Side-chain replacements in a minibinder against YigI

The target was the bacterial medium/long-chain acyl-CoA thioesterase YigI.

Target sequence: MMEPVLEKIKEYYLEMLPFNKVLGINIDFLDYDTGDAVTSFNMTKDLIGNPIAGILHGGVTASVIDLTGGLSALISCAKFHEGKSPDVIKEKLISSATIDMRVDYLRPGKGRSFQCRSRIIRAGSRIVVAKIDLYNEKETRIATGTATYLIC

Starting minibinder: HRREVRDEAEVRVRVALGDPDSPEAVVVANPAGLRPEPGNVTVEVRREDGSRVLVELRVTPVRPLPNVTMLRIEFPLPGAEAGAPVTLRVRRD

A model of the two together, with the target as the first chain:
């Protein structure tokens, strides 16, 4: 069962982040209670970094990790402000920002399809820390990251 | 909260780039909200030019996170251009 607030987060994510259309990102799963988020996208010519090796551009990998962890942060933000007016919640979602991110590139970004999985490690009134992993269709872990978000 | 499950979902994806061992264009999608049990699905693929293709396939669940179960759908789409946007209407039996 999906909360009405999760639909608002998905709408914001799709409307305010035009880079998601370039990537072809889909939101496969959001959990209001845990803050878990899953996204996916398929390999296309525009996402390749090394055309001979046929692997993801490292910037694409980092961007997807950032964007997916950001969904977990938006859920935590909405949860923290539960019960406030829709306008207040929207203002807080818009003011969220990435503060810091570390990405470890574990294996070449080969694959036809990729899935990015985010879990909250720590959530407070102002800060969310998420752990994010990127996998290909064969369950190979391409990259892992930890990101910190301001959610005021 | 509990996740809402349904028998039908709509998802938009870009056709995946093929590889040397399998150059045929492939559609991969993870439709949200479908019942995650093994079974058969019917997929209506709508291309940008308005053409439609029906695909039937068997699916099994995947578990991307410890408490998350979902379906992953993958099938070749002959004649499709890699990177092209398609809309899938997925119905399970």
């Amino acid at each position: 069962m999906m909360e009405p607030v999760l639909e608002k987060i998905k709408e914001y994510y799709l409307e305010m982040l035009p880079f998601n259309k370039v990537l072809g990102i889909n939101i496969d799963f959001l959990d209001y209670d845990t803050g878990d988020a899953v996204t996916s996208f398929n390999m296309t010519k525009d996402l390749i970094g090394n055309p001979i090796a046929g692997i993801l551009h490292g910037g694409v990998t980092a961007s997807v990790i950032d964007l997916t962890g950001g969904l977990s942060a938006l859920i935590s933000c909405a949860k923290f402000h539960e019960g406030k007016s829709p306008d207040v919640i929207k203002e807080k979602l818009i003011s969220s920002a990435t503060i810091d991110m570390r990405v470890d590139y574990l294996r070449p970004g080969k694959g036809r399809s990729f899935q990015c999985r985010s879990r909250i490690i720590r959530a407070g009134s102002r800060i969310v820390v998420a752990k994010i992993d990127l996998y290909n269709e064969k369950e190979t872990r391409i990259a892992t990251g930890t990101a910190t978000y301001l959610i005021c | 909260h509990r996740r809402e499950v349904r028998d039908e979902a709509e998802v938009r994806v870009r056709v995946a780039l093929g590889d040397p061992d399998s150059p045929e264009a492939v559609v991969v999608a993870n439709p949200a909200g479908l019942r995650p049990e093994p079974g058969n699905v019917t997929v209506e693929v709508r291309r940008e030019d308005g053409s439609r293709v029906l695909v039937e396939l068997r699916v099994t669940p995947v578990r991307p996170l410890p408490n998350v179960t979902m379906l992953r759908i993958e099938f070749p789409l002959p004649g499709a251009e890699a990177g092209a946007p398609v809309t899938l209407r997925v119905r399970r039996d």

All structures and binding effects described here were predicted by computation, and none was measured in a laboratory.

The first variant, P76A, was strongly disfavored by the calculation. The binder's P76 sat in a strand with no lasting contact with the target, yet the alanine variant could not be placed reliably. Contacts do not explain this, though proline's rigid ring may have supported the binder's own shape.

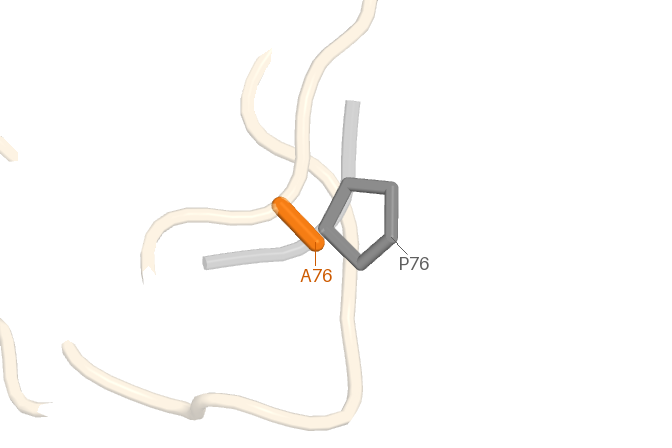
P76A is shown with no target residue near enough to draw; in the close-ups, old side chains are gray, new ones orange and target residues blue. Dashes in these pictures mark polar contacts in a single prediction; the discussion ignores those that don't recur across predictions.

L65D was predicted to be severely deleterious. The loop leucine had rested against the target's D36 and R117, and with aspartate no dependable binding mode emerged. A short, charged side chain probably gave up nonpolar contact while bringing a negative charge close to D36.

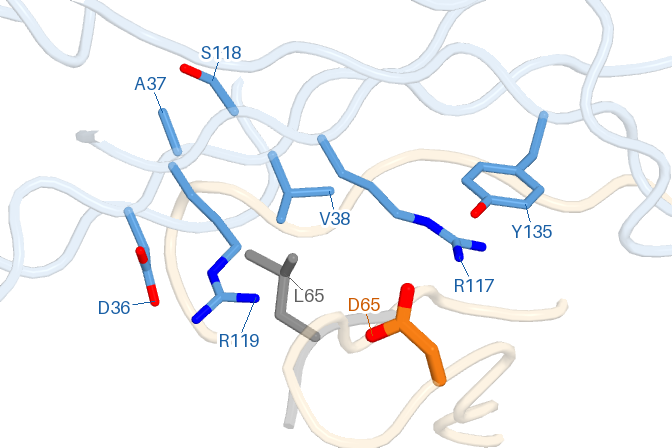
L65D is overlaid on the earlier pose, near target D36, V38 and R117.

The calculation strongly disfavored A32G. From a binder loop, A32 had touched the target's D28, and the glycine variant had no convincing placement. Glycine removes the methyl group and loosens the backbone, and either could have mattered.

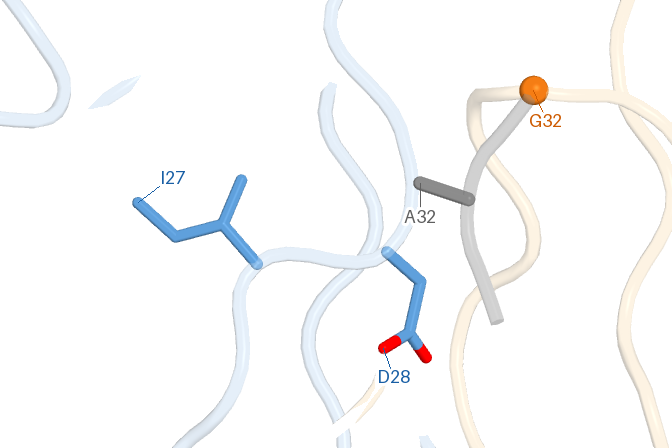
A32G is overlaid on the earlier pose, beside target I27 and D28.

N30D was predicted to be damaging. The loop asparagine had lain against the target's D28 and hydrogen-bonded to S40. Aspartate bonded to the target's Q115 instead and put a negative charge beside D28, a likely source of repulsion. Elsewhere, the binder's E74 gained a salt bridge to target R112, while binder S22 lost a hydrogen bond to that arginine.

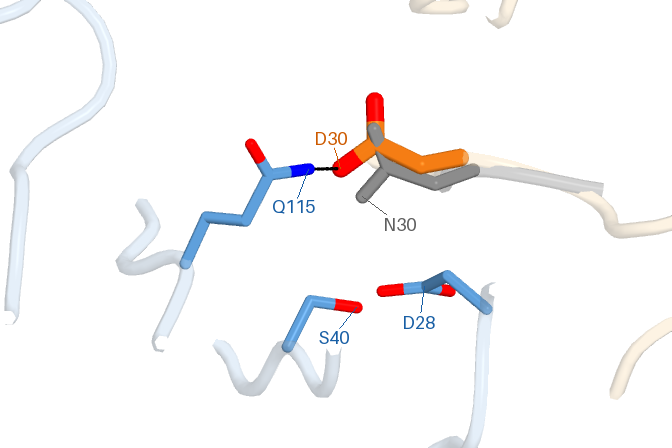
N30D is shown with target D28, S40 and Q115.

R12H was predicted to be neutral, and the starting design remained the incumbent. Arginine and histidine at this strand position both made a backbone hydrogen bond with the target's N26, which may explain why the side chain mattered little. The binder's A32 did lose contact with target D28.

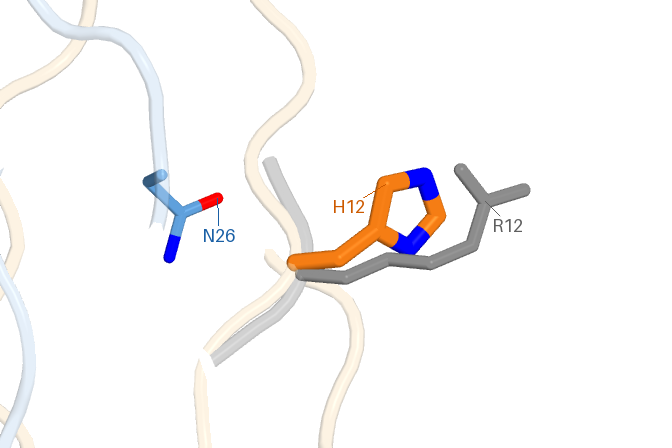
R12H is shown beside target N26.

For D19K, the predicted effect was very damaging. The binder's D19, in a loop, had formed a salt bridge with the target's R112, and the lysine variant yielded no trustworthy complex. Reversing the charge presumably turned attraction into repulsion.

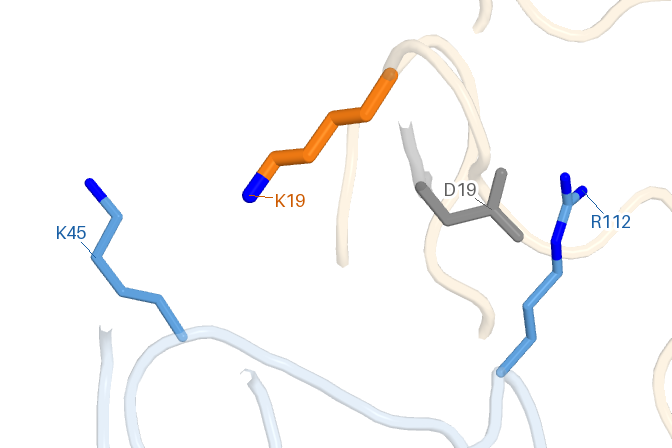
D19K is overlaid on the earlier pose, near target K45 and R112.

G83S was heavily disfavored by the calculation. The strand glycine only grazed the target's T44, but with serine the binder's position became uncertain. So faint a contact explains little; the binder's fold may have needed glycine's small size or backbone freedom.

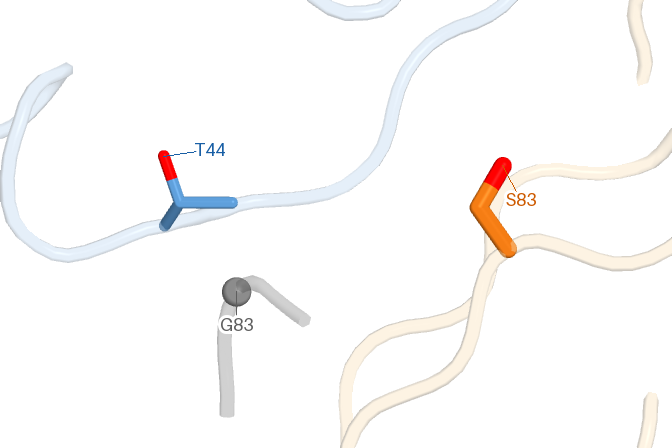
G83S is overlaid on the earlier pose, near target T44.

L65F was predicted to be highly beneficial, and it became the incumbent. Where leucine had reached the target's D36 and R117, phenylalanine also reached F29, V38 and S118. The neighboring binder residue P64 gained contact with V38 too, although binder H1 and R3 lost contacts with target D33 and F29, respectively. The broad, flat ring seems to have covered this patch more fully than leucine could.

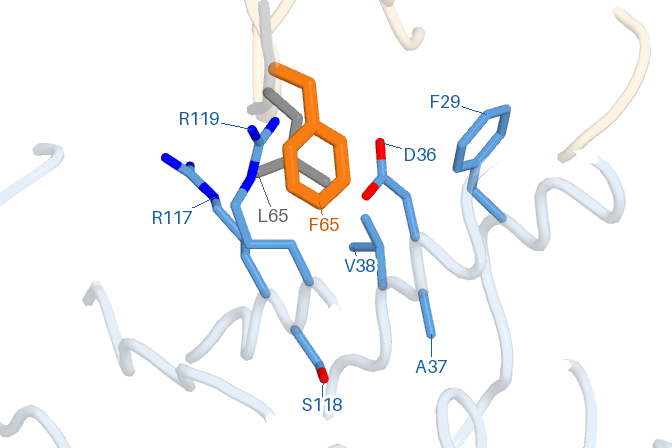
L65F is shown with target F29, D36, V38, R117 and S118.

V13A, made like the variants after it on a binder carrying F65, was disfavored by the calculation. The strand valine had brushed the target's N26 and N42, and alanine brushed only N42. That is a small difference at the interface, so valine's greater preference for strands may have counted for more.

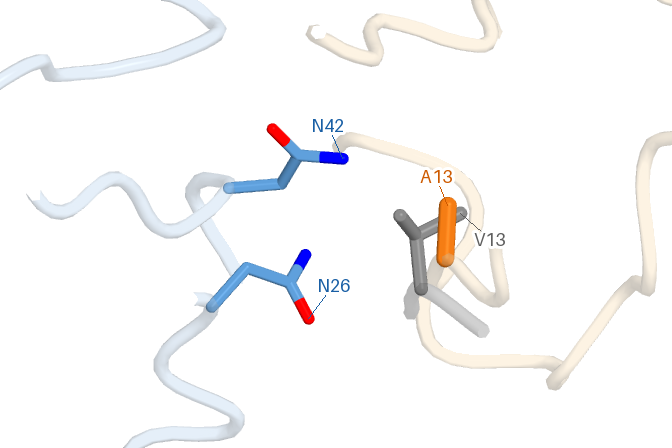
V13A is shown with target N26 and N42.

The prediction for P64E was sharply deleterious. This loop proline had nestled against the target's V38 and R117. Glutamate might in principle pair with R117, but no credible complex resulted. Proline probably supplied both a nonpolar surface and a constraint on the loop carrying the binder's F65.

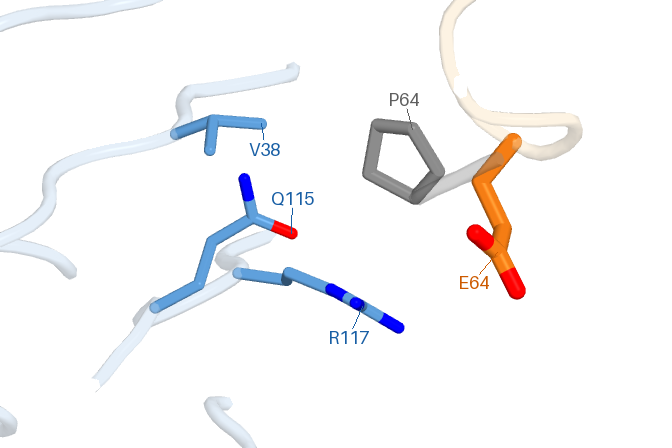
P64E is overlaid on the earlier pose, near target V38, Q115 and R117.

N30M was strongly disfavored by the calculation. Methionine kept neither the asparagine's contact with target D28 nor its hydrogen bond to S40, and found no stable partner. The binder shifted, gaining contacts near its N-terminus while its R12 and R14 lost backbone hydrogen bonds with the target's N26 and N42. Together with N30D, this suggested that the site suits a compact side chain that is polar but uncharged.

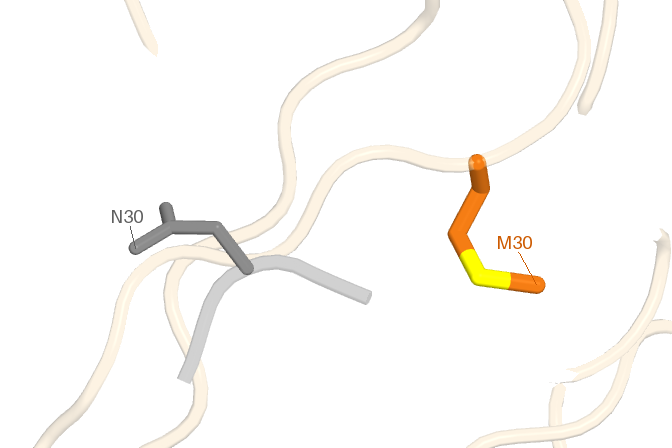
N30M is shown with the old binder overlaid on the new pose and no target residue near enough to draw.

S22K was predicted to be very damaging. The loop serine had hydrogen-bonded to the target's R112 through both backbone and side chain, and the lysine variant could not be docked with any certainty. As with D19K, a long, positive side chain probably sat poorly beside that arginine.

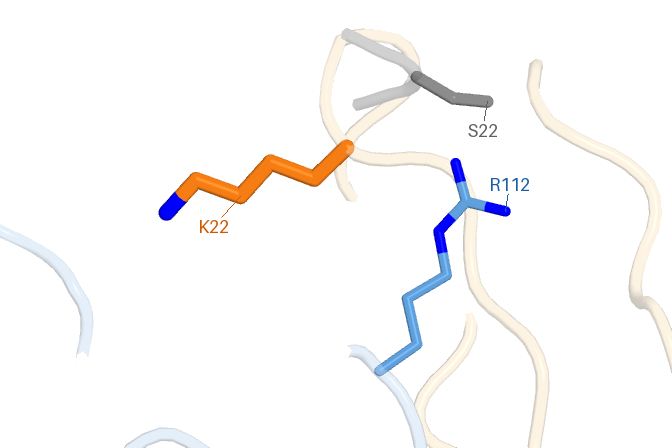
S22K is overlaid on the earlier pose, beside target R112.

The calculation came out strongly against F65I. Isoleucine kept the ring's contacts with target D36 and V38 but lost F29, R117 and S118. The binder's P64 also left V38, and its S22 lost both bonds to target R112, though its N30 gained one to target D28. Being nonpolar was apparently not enough at position 65, where a side chain branching near the backbone covered less surface.

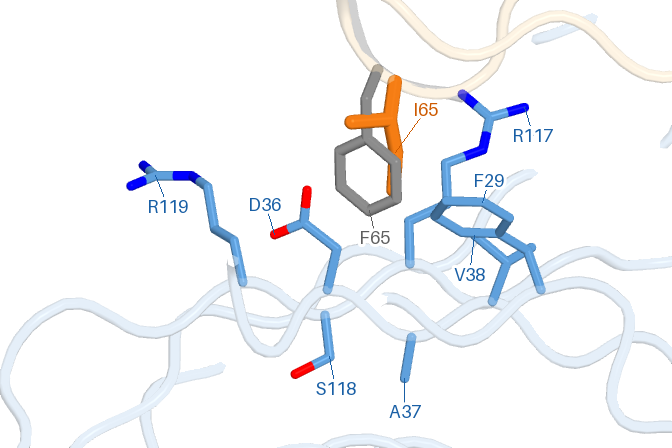
F65I is shown with target F29, D36, V38, R117 and S118.

V68N was predicted to be deleterious. Both valine and asparagine leaned on the target's F29 from this loop position, but a polar amide is probably a poorer partner for an aromatic ring. The binder's S22 also lost a hydrogen bond to target R112.

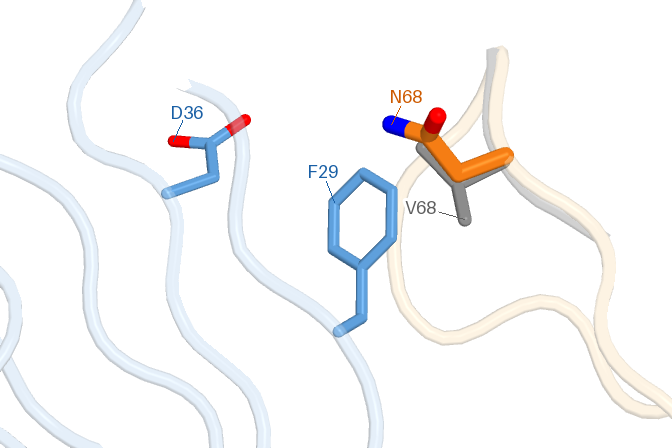
V68N is shown with target F29 and D36.

E74M was predicted to be advantageous, and it joined F65 in a new incumbent. The strand glutamate had formed a salt bridge with the target's R112, whereas methionine lay against the target's E137. An exposed salt bridge can be worth little, and removing a negative charge near E137 while adding nonpolar contact may have more than repaid its loss.

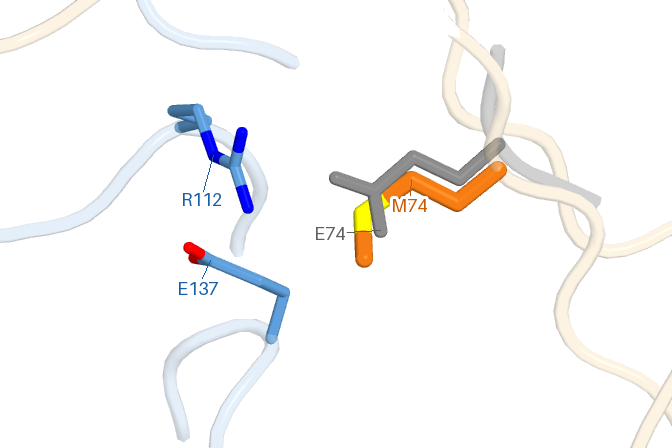
E74M is shown with target R112 and E137.

F65Y was predicted to be tolerated, with no clear gain, so phenylalanine stayed. Tyrosine kept contact with the target's D36, V38 and S118, exchanged R117 for F29, and hydrogen-bonded to the backbone of A37 and S118. Those bonds may only have offset the cost of taking the hydroxyl out of water, leaving the shared aromatic ring as the likely useful feature.

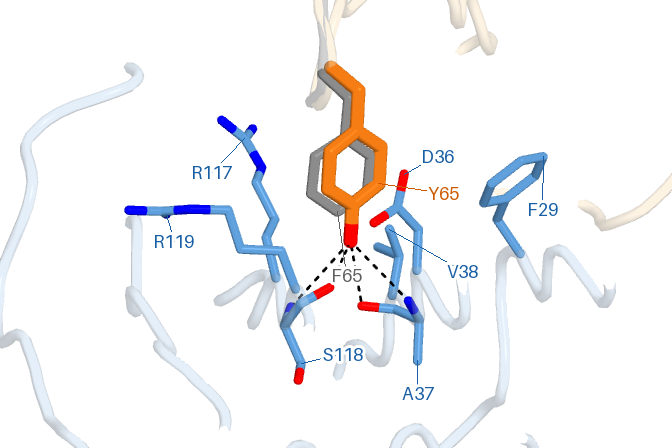
F65Y is shown with target F29, D36, A37, V38, R117 and S118.

V28L was heavily disfavored by the calculation. The strand valine had touched the target's S113 and made a backbone hydrogen bond with N42. Leucine spread over target S40, F41, N42 and S113, and its backbone bonded to N26 instead. The binder shifted, and its R12 and R14 lost their backbone bonds with target N26 and N42. The larger side chain seems to have gained contact at the expense of the strands' alignment.

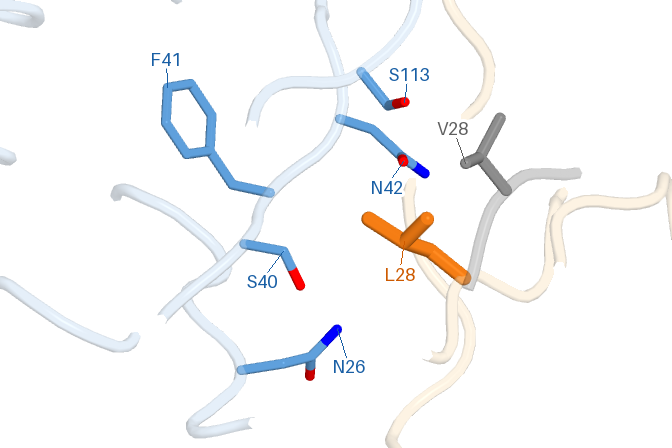
V28L is shown with target N26, S40, F41, N42 and S113.

The best design overall carried L65F/E74M. It was strongly favored over the starting design, and its interface was predicted with confidence.

Final minibinder: HRREVRDEAEVRVRVALGDPDSPEAVVVANPAGLRPEPGNVTVEVRREDGSRVLVELRVTPVRPFPNVTMLRIMFPLPGAEAGAPVTLRVRRD

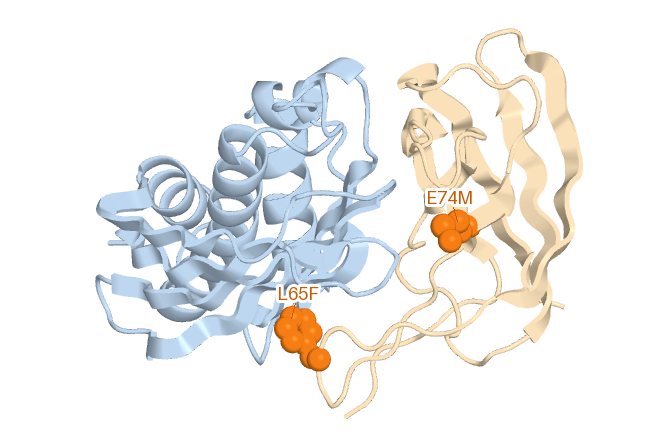
The final complex is shown with the target in pale blue, the binder in pale orange and the L65F and E74M side chains as orange spheres.

Against YigI, the predictions favor an aromatic ring at binder position 65, either phenylalanine or tyrosine, over the target patch around D36, V38 and S118, with proline beside it at 64. They favor valine over asparagine at 68, facing target F29, and methionine over glutamate at 74, facing target E137. Near the target's D28 and S40, they favor asparagine at binder position 30 and alanine at 32. Binder R12, R14, L17 and V28 supply backbone hydrogen bonds with the target's N26, N42 and M43; histidine is tolerated at 12, but 28 is best left as valine.

The predictions argue against aspartate at binder positions 30 and 65, glutamate at 64, methionine at 30 and isoleucine at 65. They also disfavor lysine at 19 and 22, near the target's R112, although neither D19 nor S22 remained among the final design's steady contacts. Binder V13, P76 and G83 are best retained as well, since replacing each was predicted to be damaging despite little or no contact with the target.